# Nanobody substitutions at an acidic site on a Bifidobacterium family 2 glycosyl transferase

Carboxylates are costly to bury unless new partners replace the water around them. This site on a family 2 glycosyl transferase from Bifidobacterium posed that problem, mixing aspartates and glutamates with aliphatic side chains across strands, loops and a helical stretch. All structures and binding changes described here came from computational modelling, and none was measured.

Target sequence: MLEWIKKNIKNLIWKIRNRNNDTTIVNGSFPIQKVTVGDYSYGRLKVVAFGMPNERLVIGRYCSIADDVVFLLGGGHSLDTFSTFPVSAKIFGVPSSICKGPIEIEDDVWIGYRATILSGVHIGRGAVVAAGALVNKDVPAYSIVGGVPARIIRKRISEELITSAIEVDYSNITPQLIKANRKLFTNRVTDKELQEIKVLTVKNANSNKIE

Starting nanobody: QVQLQESGGGLVQAGGSLRLSCAASGNIFKQYSMGWYRQAPGKERELVASITRFGRPDYADSVKGRFTISRDNAKNTVYLQMNSLKPEDTAVYYCAASPYSYREWVKYEGKALVYWGQGTQVTVSS

Predicted complex (target, then binder):
């Protein structure tokens, strides 16, 4: 009863704070204060915290998080001491879980079904994580990675297109702009589409300025 | 598109502290990774510290534990707190901004889009 009430309150707080995206908490035990999600991203988030103060997950805009993706915010053990057993924690009562830093997911990232993302990983704009991948290293922008451990499979788009796509200001891409330019955002991307998107996002930014 | 203006440089005794500021113009500051580079006379420009748009810092080994990078997205400003300064820290310090993260930035160095400030002199006397 009490635990059910606490879980529903946490879910309500999450919904209010995340009203501009379509994300939900799958396991009600993760500390919602450690997680930030950008506008228009979606997914049912599974986040595992280990109680260390530097644990954080940041998800950008327009991200697609498939089901059963797990974000591990810490849980590392020392590899250069006598034992991997957490002697400090289990014997001396001193927390010793290793967090390698925040998990950072840039805009327009697609994380496939059942992928696992480890602490300290940065996933660059427009990258793709294949289903079932274990991501233990940074993923460059517009890269497709897969496997256990994940390795780069290929770039999603050509290097020439990447240099243009990386310049787009995603904060100026609104659902309204997309609705007004449907074919531009649904056609195969070429340099033409990218140049048009860049022009539209500059115009949208300028129309929002005072004067 | 992005204009960067550094401030806070000057002359300081060894062991002292300075705080550099970099004010950025434009709406896209909070979309960009920010960094500080330095160039001493007769040396190549080197990375000192960087910070992702989400706030994850990274430091050159020579400044770890002495320098702290931070950013204030509401003020469009990035800071470098420099403590325990040494004469070897004497250089012109440049603010830099890029849509690439710093780790990707190094990888794509020859093709990366980077905006630079004009620089601010830091002189550490012995």
């Amino acid at each position: 009863m009490l635990e059910w009430i606490k879980k529903n309150i946490k879910n309500l707080i999450w919904k209010i704070r995340n009203r501009n995206n379509d994300t939900t908490i799958v396991n009600g035990s993760f500390p919602i204060q450690k997680v930030t999600v950008g506008d228009y991203s979606y997914g049912r988030l599974k986040v595992v915290a280990f109680g260390m103060p530097n644990e954080r997950l940041v998800i950008g805009r327009y991200c697609s998080i498939a089901d059963d993706v797990v974000f591990l915010l810490g849980g590392g053990h020392s590899l250069d001491t006598f034992s991997t057993f957490p002697v400090s924690a289990k014997i001396f009562g001193v927390p010793s879980s290793i967090c390698k830093g925040p998990i950072e997911i840039e805009d327009d990232v697609w994380i496939g079904y059942r992928a696992t993302i480890l602490s300290g990983v940065h996933i660059g704009r427009g990258a793709v994580v294949a289903a079932g991948a274990l991501v233990n290293k940074d993923v460059p922008a517009y890269s497709i990675v897969g496997g256990v451990p994940a390795r780069i499979i290929r770039k999603r788009i050509s290097e020439e297109l990447i240099t243009s796509a990386i310049e787009v200001d995603y904060s100026n891409i609104t659902p309204q702009l997309i609705k007004a330019n449907r074919k531009l955002f649904t056609n195969r991307v070429t340099d033409k589409e990218l140049q048009e998107i860049k022009v539209l996002t500059v115009k949208n930014a300028n129309s929002n300025k005072i004067e | 598109q992005v204009q960067l203006q550094e401030s806070g440089g000057g002359l300081v005794q060894a062991g002292g502290s300075l705080r550099l500021s970099c004010a950025a113009s434009g709406n896209i500051f909070k979309q960009y990774s920010m960094g500080w580079y330095r160039q001493a006379p007769g040396k190549e420009r080197e990375l000192v510290a960087s910070i992702t748009r989400f706030g994850r810092p990274d430091y050159a080994d020579s400044v770890k534990g002495r320098f702290t990078i931070s950013r204030d997205n509401a003020k469009n400003t990035v800071y470098l707190q420099m403590n325990s300064l040494k004469p070897e820290d004497t250089a012109v310090y440049y603010c830099a901004a890029s849509p690439y993260s710093y780790r990707e930035w190094v990888k794509y160095e020859g093709k990366a889009l980077v905006y630079w400030g004009q620089g601010t002199q830091v002189t550490v006397s012995s």

Numbering is sequential along each chain and follows no antibody scheme. Each candidate was made from, and compared with, the best design so far, called the parent.

## Thr52Arg and Gly55His

Thr52Arg and Gly55His, in the binder's CDR2, were predicted to weaken binding greatly. Thr52 had packed against and hydrogen-bonded to target Glu104, which Gly55 grazed. The candidate could not be placed reliably, so crowding by the larger side chains was only a possible explanation.

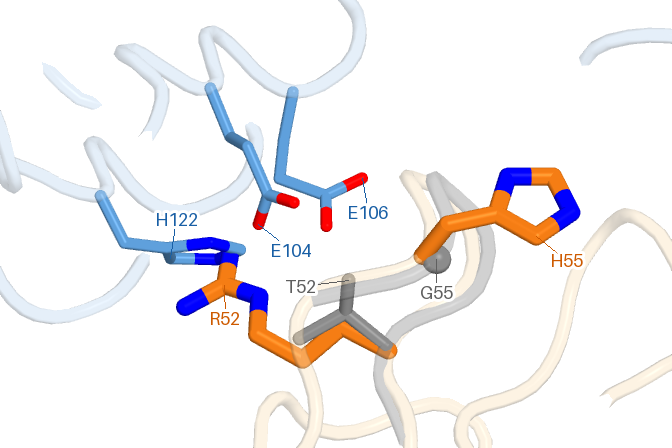
Thr52Arg and Gly55His overlaid on the parent's pose, with old side chains gray, new ones orange, and target Glu104, Glu106 and His122 blue. Here and below, any dashes link polar atoms that lie close in one sampled model; some don't hold up in repeat predictions, and the text doesn't count them.

## Arg103Lys and Lys107Tyr

With Arg103Lys and Lys107Tyr in CDR3, computed binding was essentially unchanged. Lys103 gave up the arginine's salt bridge to target Asp138, while Tyr107 gained packing against target Pro140 and Lys155 and a hydrogen bond to the latter. Gains and losses may have cancelled, and the parent was retained.

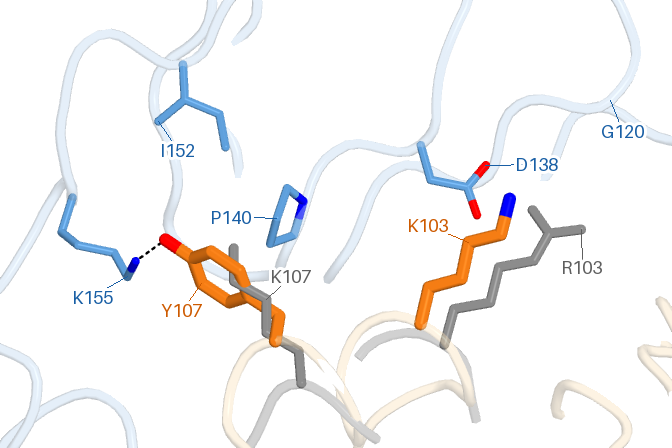
Arg103Lys and Lys107Tyr with target Asp138, Pro140 and Lys155.

## Phe54Gln and Gly55Ser

The CDR2 candidate Phe54Gln with Gly55Ser ranked lower. Phe54 had rested on target Val58, Glu104 and Glu106, whereas neither new residue held a contact. The pose shifted, and binder Thr52 and Arg56 lost hydrogen bonds to target Glu104, although Arg56 gained a salt bridge there. Either removing the ring or replacing the flexible glycine could have unsettled the loop.

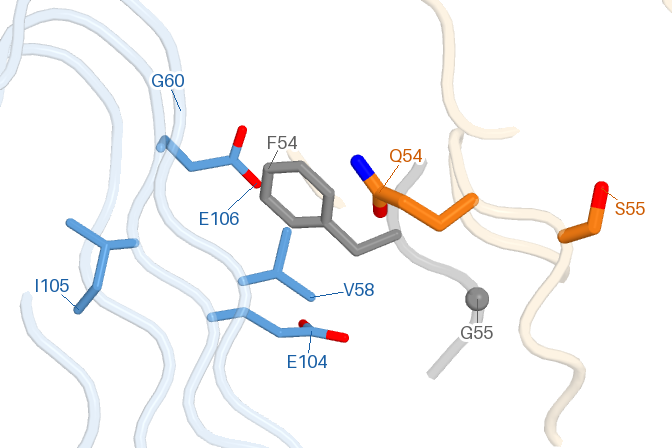
Phe54Gln and Gly55Ser with target Val58, Glu104 and Glu106.

## Pro57Ala and Arg103Ser

Pro57Ala in CDR2 and Arg103Ser in CDR3 were predicted to strengthen binding, and both were carried forward. Position 57 had no persistent contact before or after. Ser103 only brushed target Asp138, the arginine's salt-bridge partner, while binder Leu113 gained packing on target Thr163. These contacts did not readily explain the gain, but showed that this particular salt bridge was dispensable.

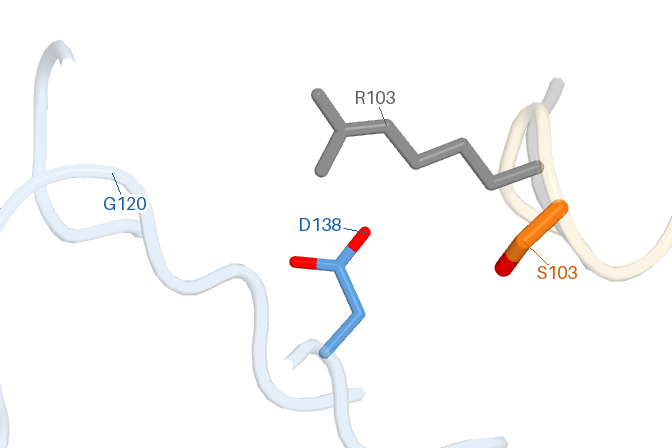
Arg103Ser with target Gly120 and Asp138.

## Tyr108Gly and Ala112Pro

Tyr108Gly and Ala112Pro, in CDR3, left the ranking about the same and were not kept. Tyr108 had only skimmed target Glu159, and neither new residue engaged the target. Binder Leu113 lost its packing on target Thr163 at little apparent cost.

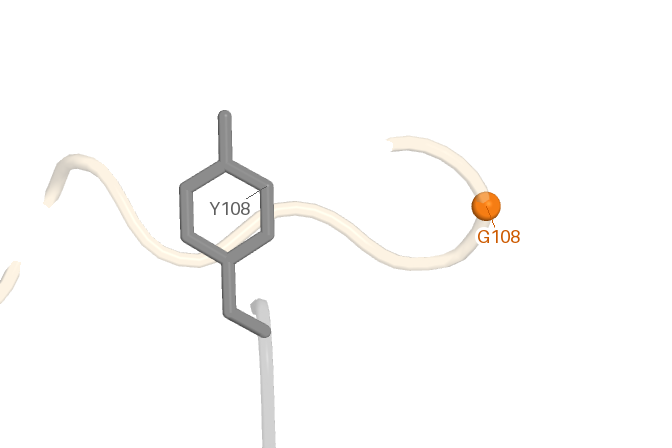
Tyr108Gly, with the parent overlaid on the new pose and no target residue close enough to draw.

## Thr52Glu and Pro99Leu

The modelled interface deteriorated with Thr52Glu in CDR2 and Pro99Leu in CDR3. Glu52 still lay against target His122 but lost the threonine's hydrogen bond and packing with target Glu104. Leu99 kept contact with target Ile166 and added Glu167. Repulsion between the neighbouring carboxylates of binder Glu52 and target Glu104 may have outweighed the extra packing.

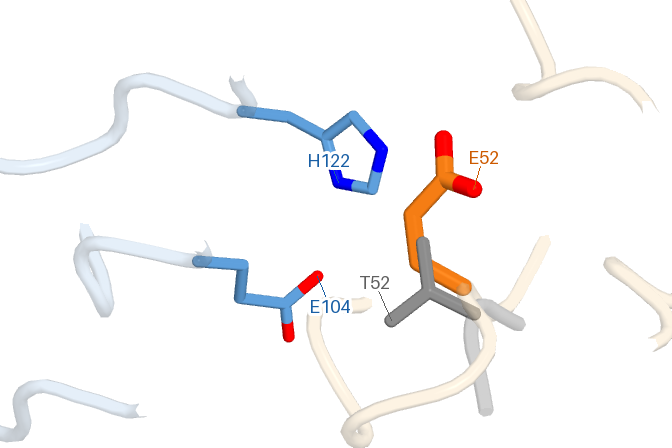
Thr52Glu with target Glu104 and His122.

## Trp105Leu and Ala112Pro

Computed binding went up with Trp105Leu and Ala112Pro in CDR3, and this candidate became the parent. Neither position held a target contact before or after, and binder Leu113 lost its packing on target Thr163, so the contacts offered no explanation. Ala112Pro had brought no gain alongside Tyr108Gly, which hinted at a role for Trp105Leu without isolating it.

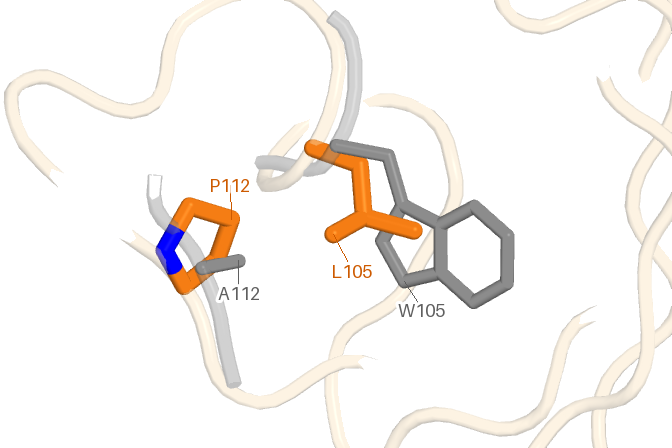
Trp105Leu and Ala112Pro, with no target residue close enough to draw.

## Tyr32Thr and Phe54Tyr

The candidate carrying Tyr32Thr in CDR1 and Phe54Tyr in CDR2 was predicted to bind far worse. Tyr54 preserved the ring's packing and added a hydrogen bond to the backbone of target Ile105, while Thr32 reached target Ile166. However, the binder moved, and its Tyr100, Glu104 and Leu113 lost contacts with target Ile166, Ala141 and Glu167, respectively. The local gains may have come at the expense of CDR3's fit.

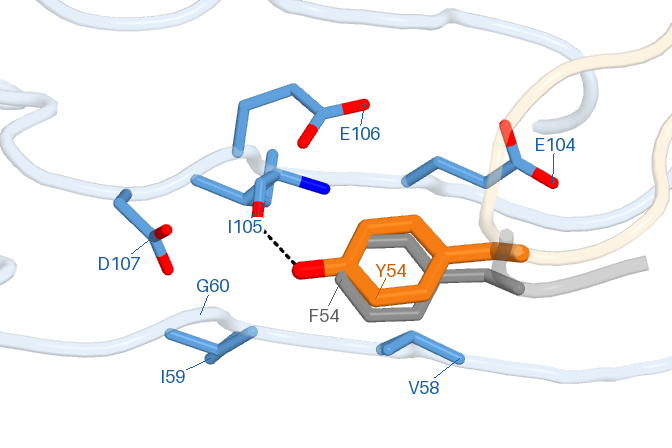
Phe54Tyr with target Val58, Glu104, Ile105 and Glu106.

## Arg53His and Arg56Lys

Arg53His with Arg56Lys, both in CDR2, ranked far lower. In the parent, Arg53 formed salt bridges with target Glu106 and Asp107. Arg56 made a backbone hydrogen bond to target Glu104, bonded to the backbone of target Gly120 and by now also paired with target Asp138. No dependable pose emerged for the candidate. Histidine is mostly neutral and lysine lacks arginine's broad hydrogen-bonding group, so either could have undermined this network.

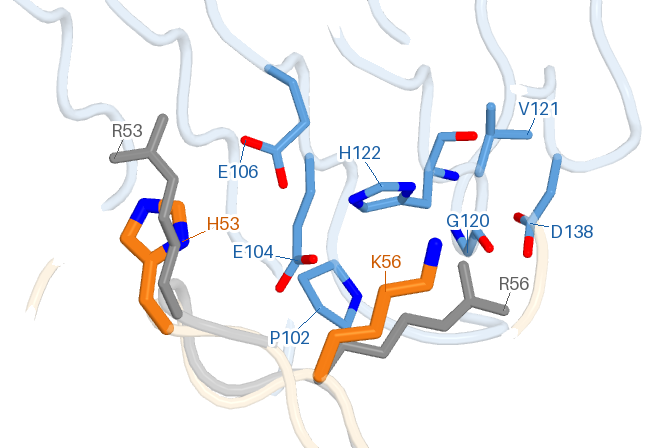
Arg53His and Arg56Lys overlaid on the parent's pose, with target Glu104, Glu106, Gly120 and Asp138.

## Arg56Gln and Ser103Lys

Computed binding fell sharply with Arg56Gln in CDR2 and Ser103Lys in CDR3. Gln56 lay against target Pro102 and Glu104 without the arginine's hydrogen bonds or salt bridge. Lys103 packed against target Asp138 but lost the serine's hydrogen bond to it. A positive charge on CDR3 apparently could not stand in for Arg56.

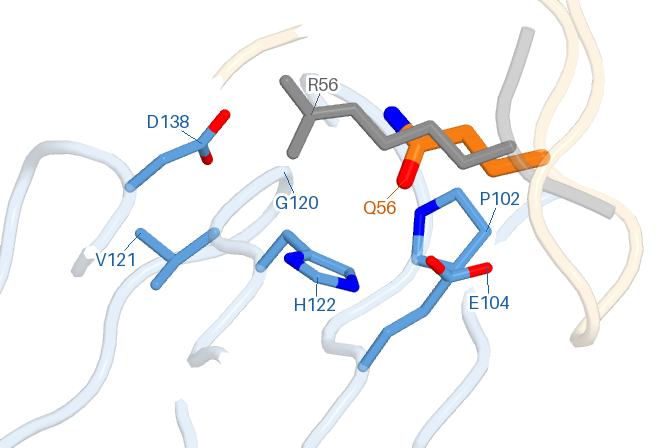
Arg56Gln with target Pro102, Glu104, Gly120 and Asp138.

## Arg56Gln and Ser101Thr

Arg56Gln combined with Ser101Thr in CDR3 was predicted to weaken binding severely. Gln56 contacted only target Pro102, while Thr101 turned a marginal contact with target His122 into packing. The large loss in both glutamine candidates implicated the missing arginine interactions, although Arg56Gln was not tested alone.

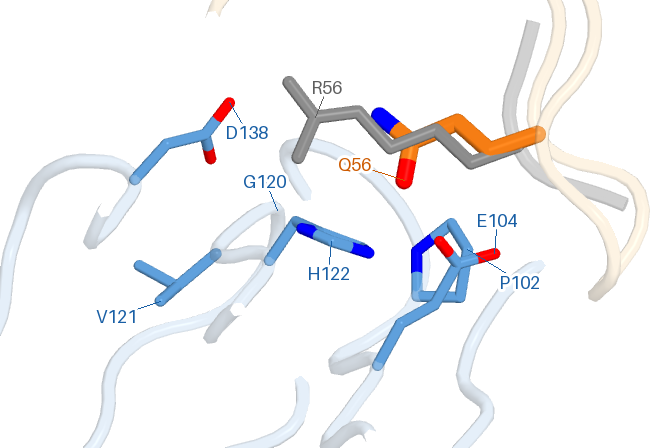
Arg56Gln with target Pro102, Gly120, His122 and Asp138.

## Phe54Trp and Ser103Phe

With Phe54Trp in CDR2 and Ser103Phe in CDR3, the candidate ranked far below the parent. Its pose was too uncertain to assign contacts. Tryptophan may have been too large for the patch around target Val58, and phenylalanine's side chain could not reproduce the serine's hydrogen bond to target Asp138.

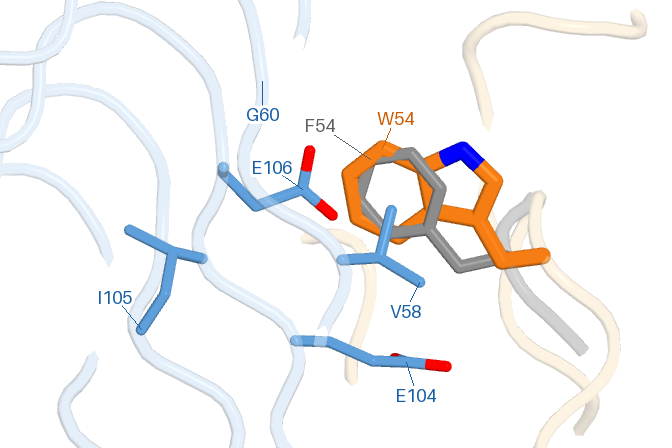
Phe54Trp with target Val58, Gly60, Glu104 and Glu106.

## Ser33Thr and Tyr108Glu

Ser33Thr in CDR1 and Tyr108Glu in CDR3 made no appreciable difference to predicted binding, and the parent stayed. Position 33 remained out of contact, and Glu108 lost only a glancing approach to target Thr163. A new hydrogen bond from binder Tyr115 to target Glu167 brought no evident benefit.

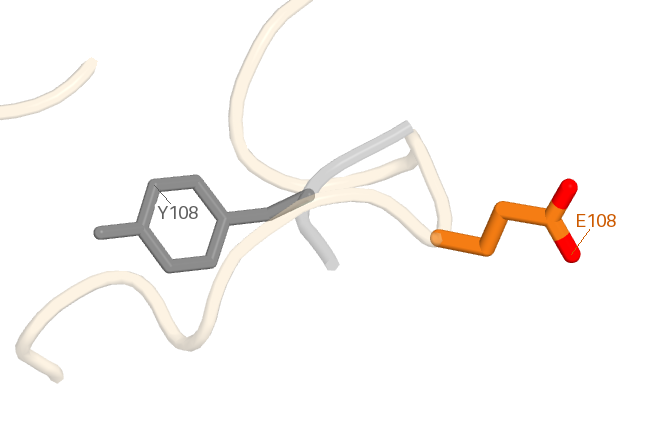
Tyr108Glu, with the parent overlaid on the new pose and no target residue within drawing range.

## Arg56Tyr and Pro99Ile

The modelled interface deteriorated greatly with Arg56Tyr in CDR2 and Pro99Ile in CDR3. Tyr56 traded the arginine's polar bonds for packing on target Gly101 and Pro102. Ile99 stayed on target Ile166, but the pose shifted and binder Tyr100 left that residue. An aromatic ring seemed a poor replacement for a cation among these hydrogen-bond acceptors.

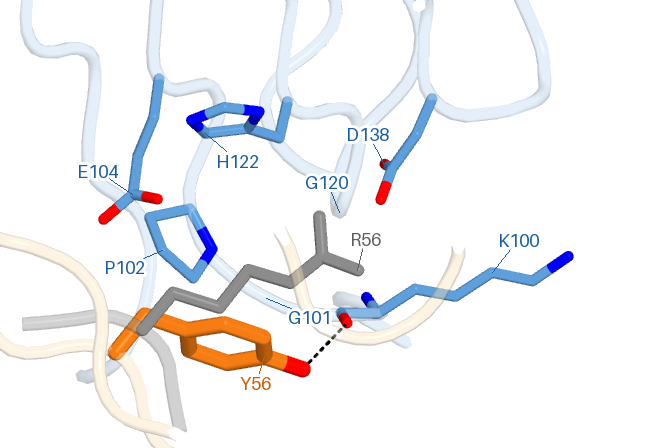
Arg56Tyr with target Gly101, Pro102, Glu104 and Asp138.

## Tyr32Asn and Leu113Tyr

Tyr32Asn in CDR1 and Leu113Tyr in CDR3 gave a candidate predicted to bind much worse. Asn32 lost a faint contact with target Glu167, and Tyr113 lay on target Glu159 and Thr163 instead of Glu167. Binder Tyr100 also lost target Ile166. Disturbed packing along the helix was a plausible cause, attributable to either substitution.

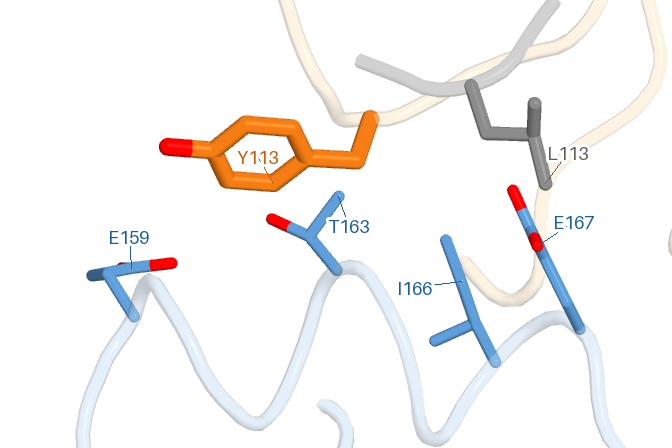
Leu113Tyr with target Glu159, Thr163, Ile166 and Glu167.

## Tyr100Gln and Glu104Asp

Computed binding went down with Tyr100Gln and Glu104Asp in the binder's CDR3. Gln100 still contacted target Ile166 and added Ala141, while Asp104 kept the packing on target Pro140 and the hydrogen bond to the Ala141 backbone. The contacts left the decline unexplained, though glutamine may have covered the isoleucine less well than a ring.

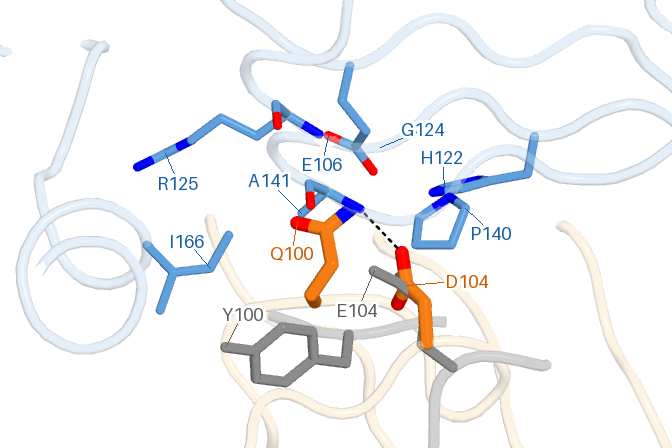
Binder Tyr100Gln and Glu104Asp with target Pro140, Ala141 and Ile166.

## The final design and the preferences of the site

The best design carried Pro57Ala, Arg103Ser, Trp105Leu and Ala112Pro. It was predicted to bind far better than the starting nanobody, and its interface was modelled with confidence.

Final nanobody: QVQLQESGGGLVQAGGSLRLSCAASGNIFKQYSMGWYRQAPGKERELVASITRFGRADYADSVKGRFTISRDNAKNTVYLQMNSLKPEDTAVYYCAASPYSYSELVKYEGKPLVYWGQGTQVTVSS

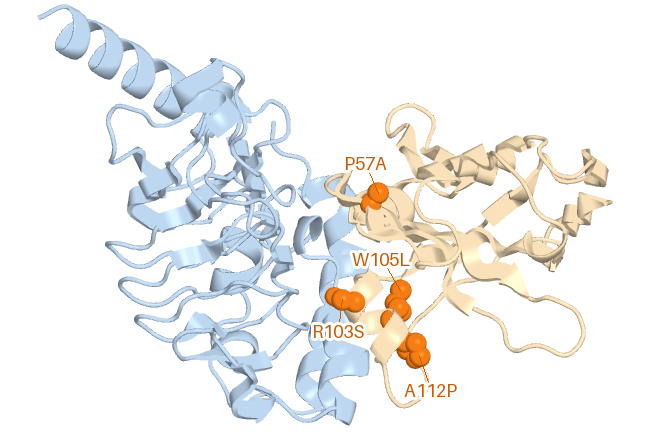
The final complex, with the target pale blue, the binder pale orange and side chains that differ from the start as orange spheres.

The predictions favored a CDR2 that supplied partners for the target's carboxylates: a small hydroxyl at 52 for Glu104, arginine at 53 for Glu106 and Asp107, and arginine at 56 for Asp138 and the Gly120 backbone. At binder position 54 they favored a plain phenyl ring over target Val58.

In CDR3, they favored Pro99 and an aromatic Tyr100 on target Ile166, Leu113 against target Glu167, a small polar Ser103 beside target Asp138, and binder Glu104 at target Pro140 and Ala141. Binder Gln31, on target Asp169, was never varied, while position 108 tolerated very different residues.

The predictions argued against replacing Arg56, putting a charge at 52, or adding bulk at 54 or 113, even where new contacts formed. Because substitutions came in pairs, these preferences remained inferences. The computed gains came from preserving the central contacts while changing loop residues that touched the target lightly or not at all in the final design.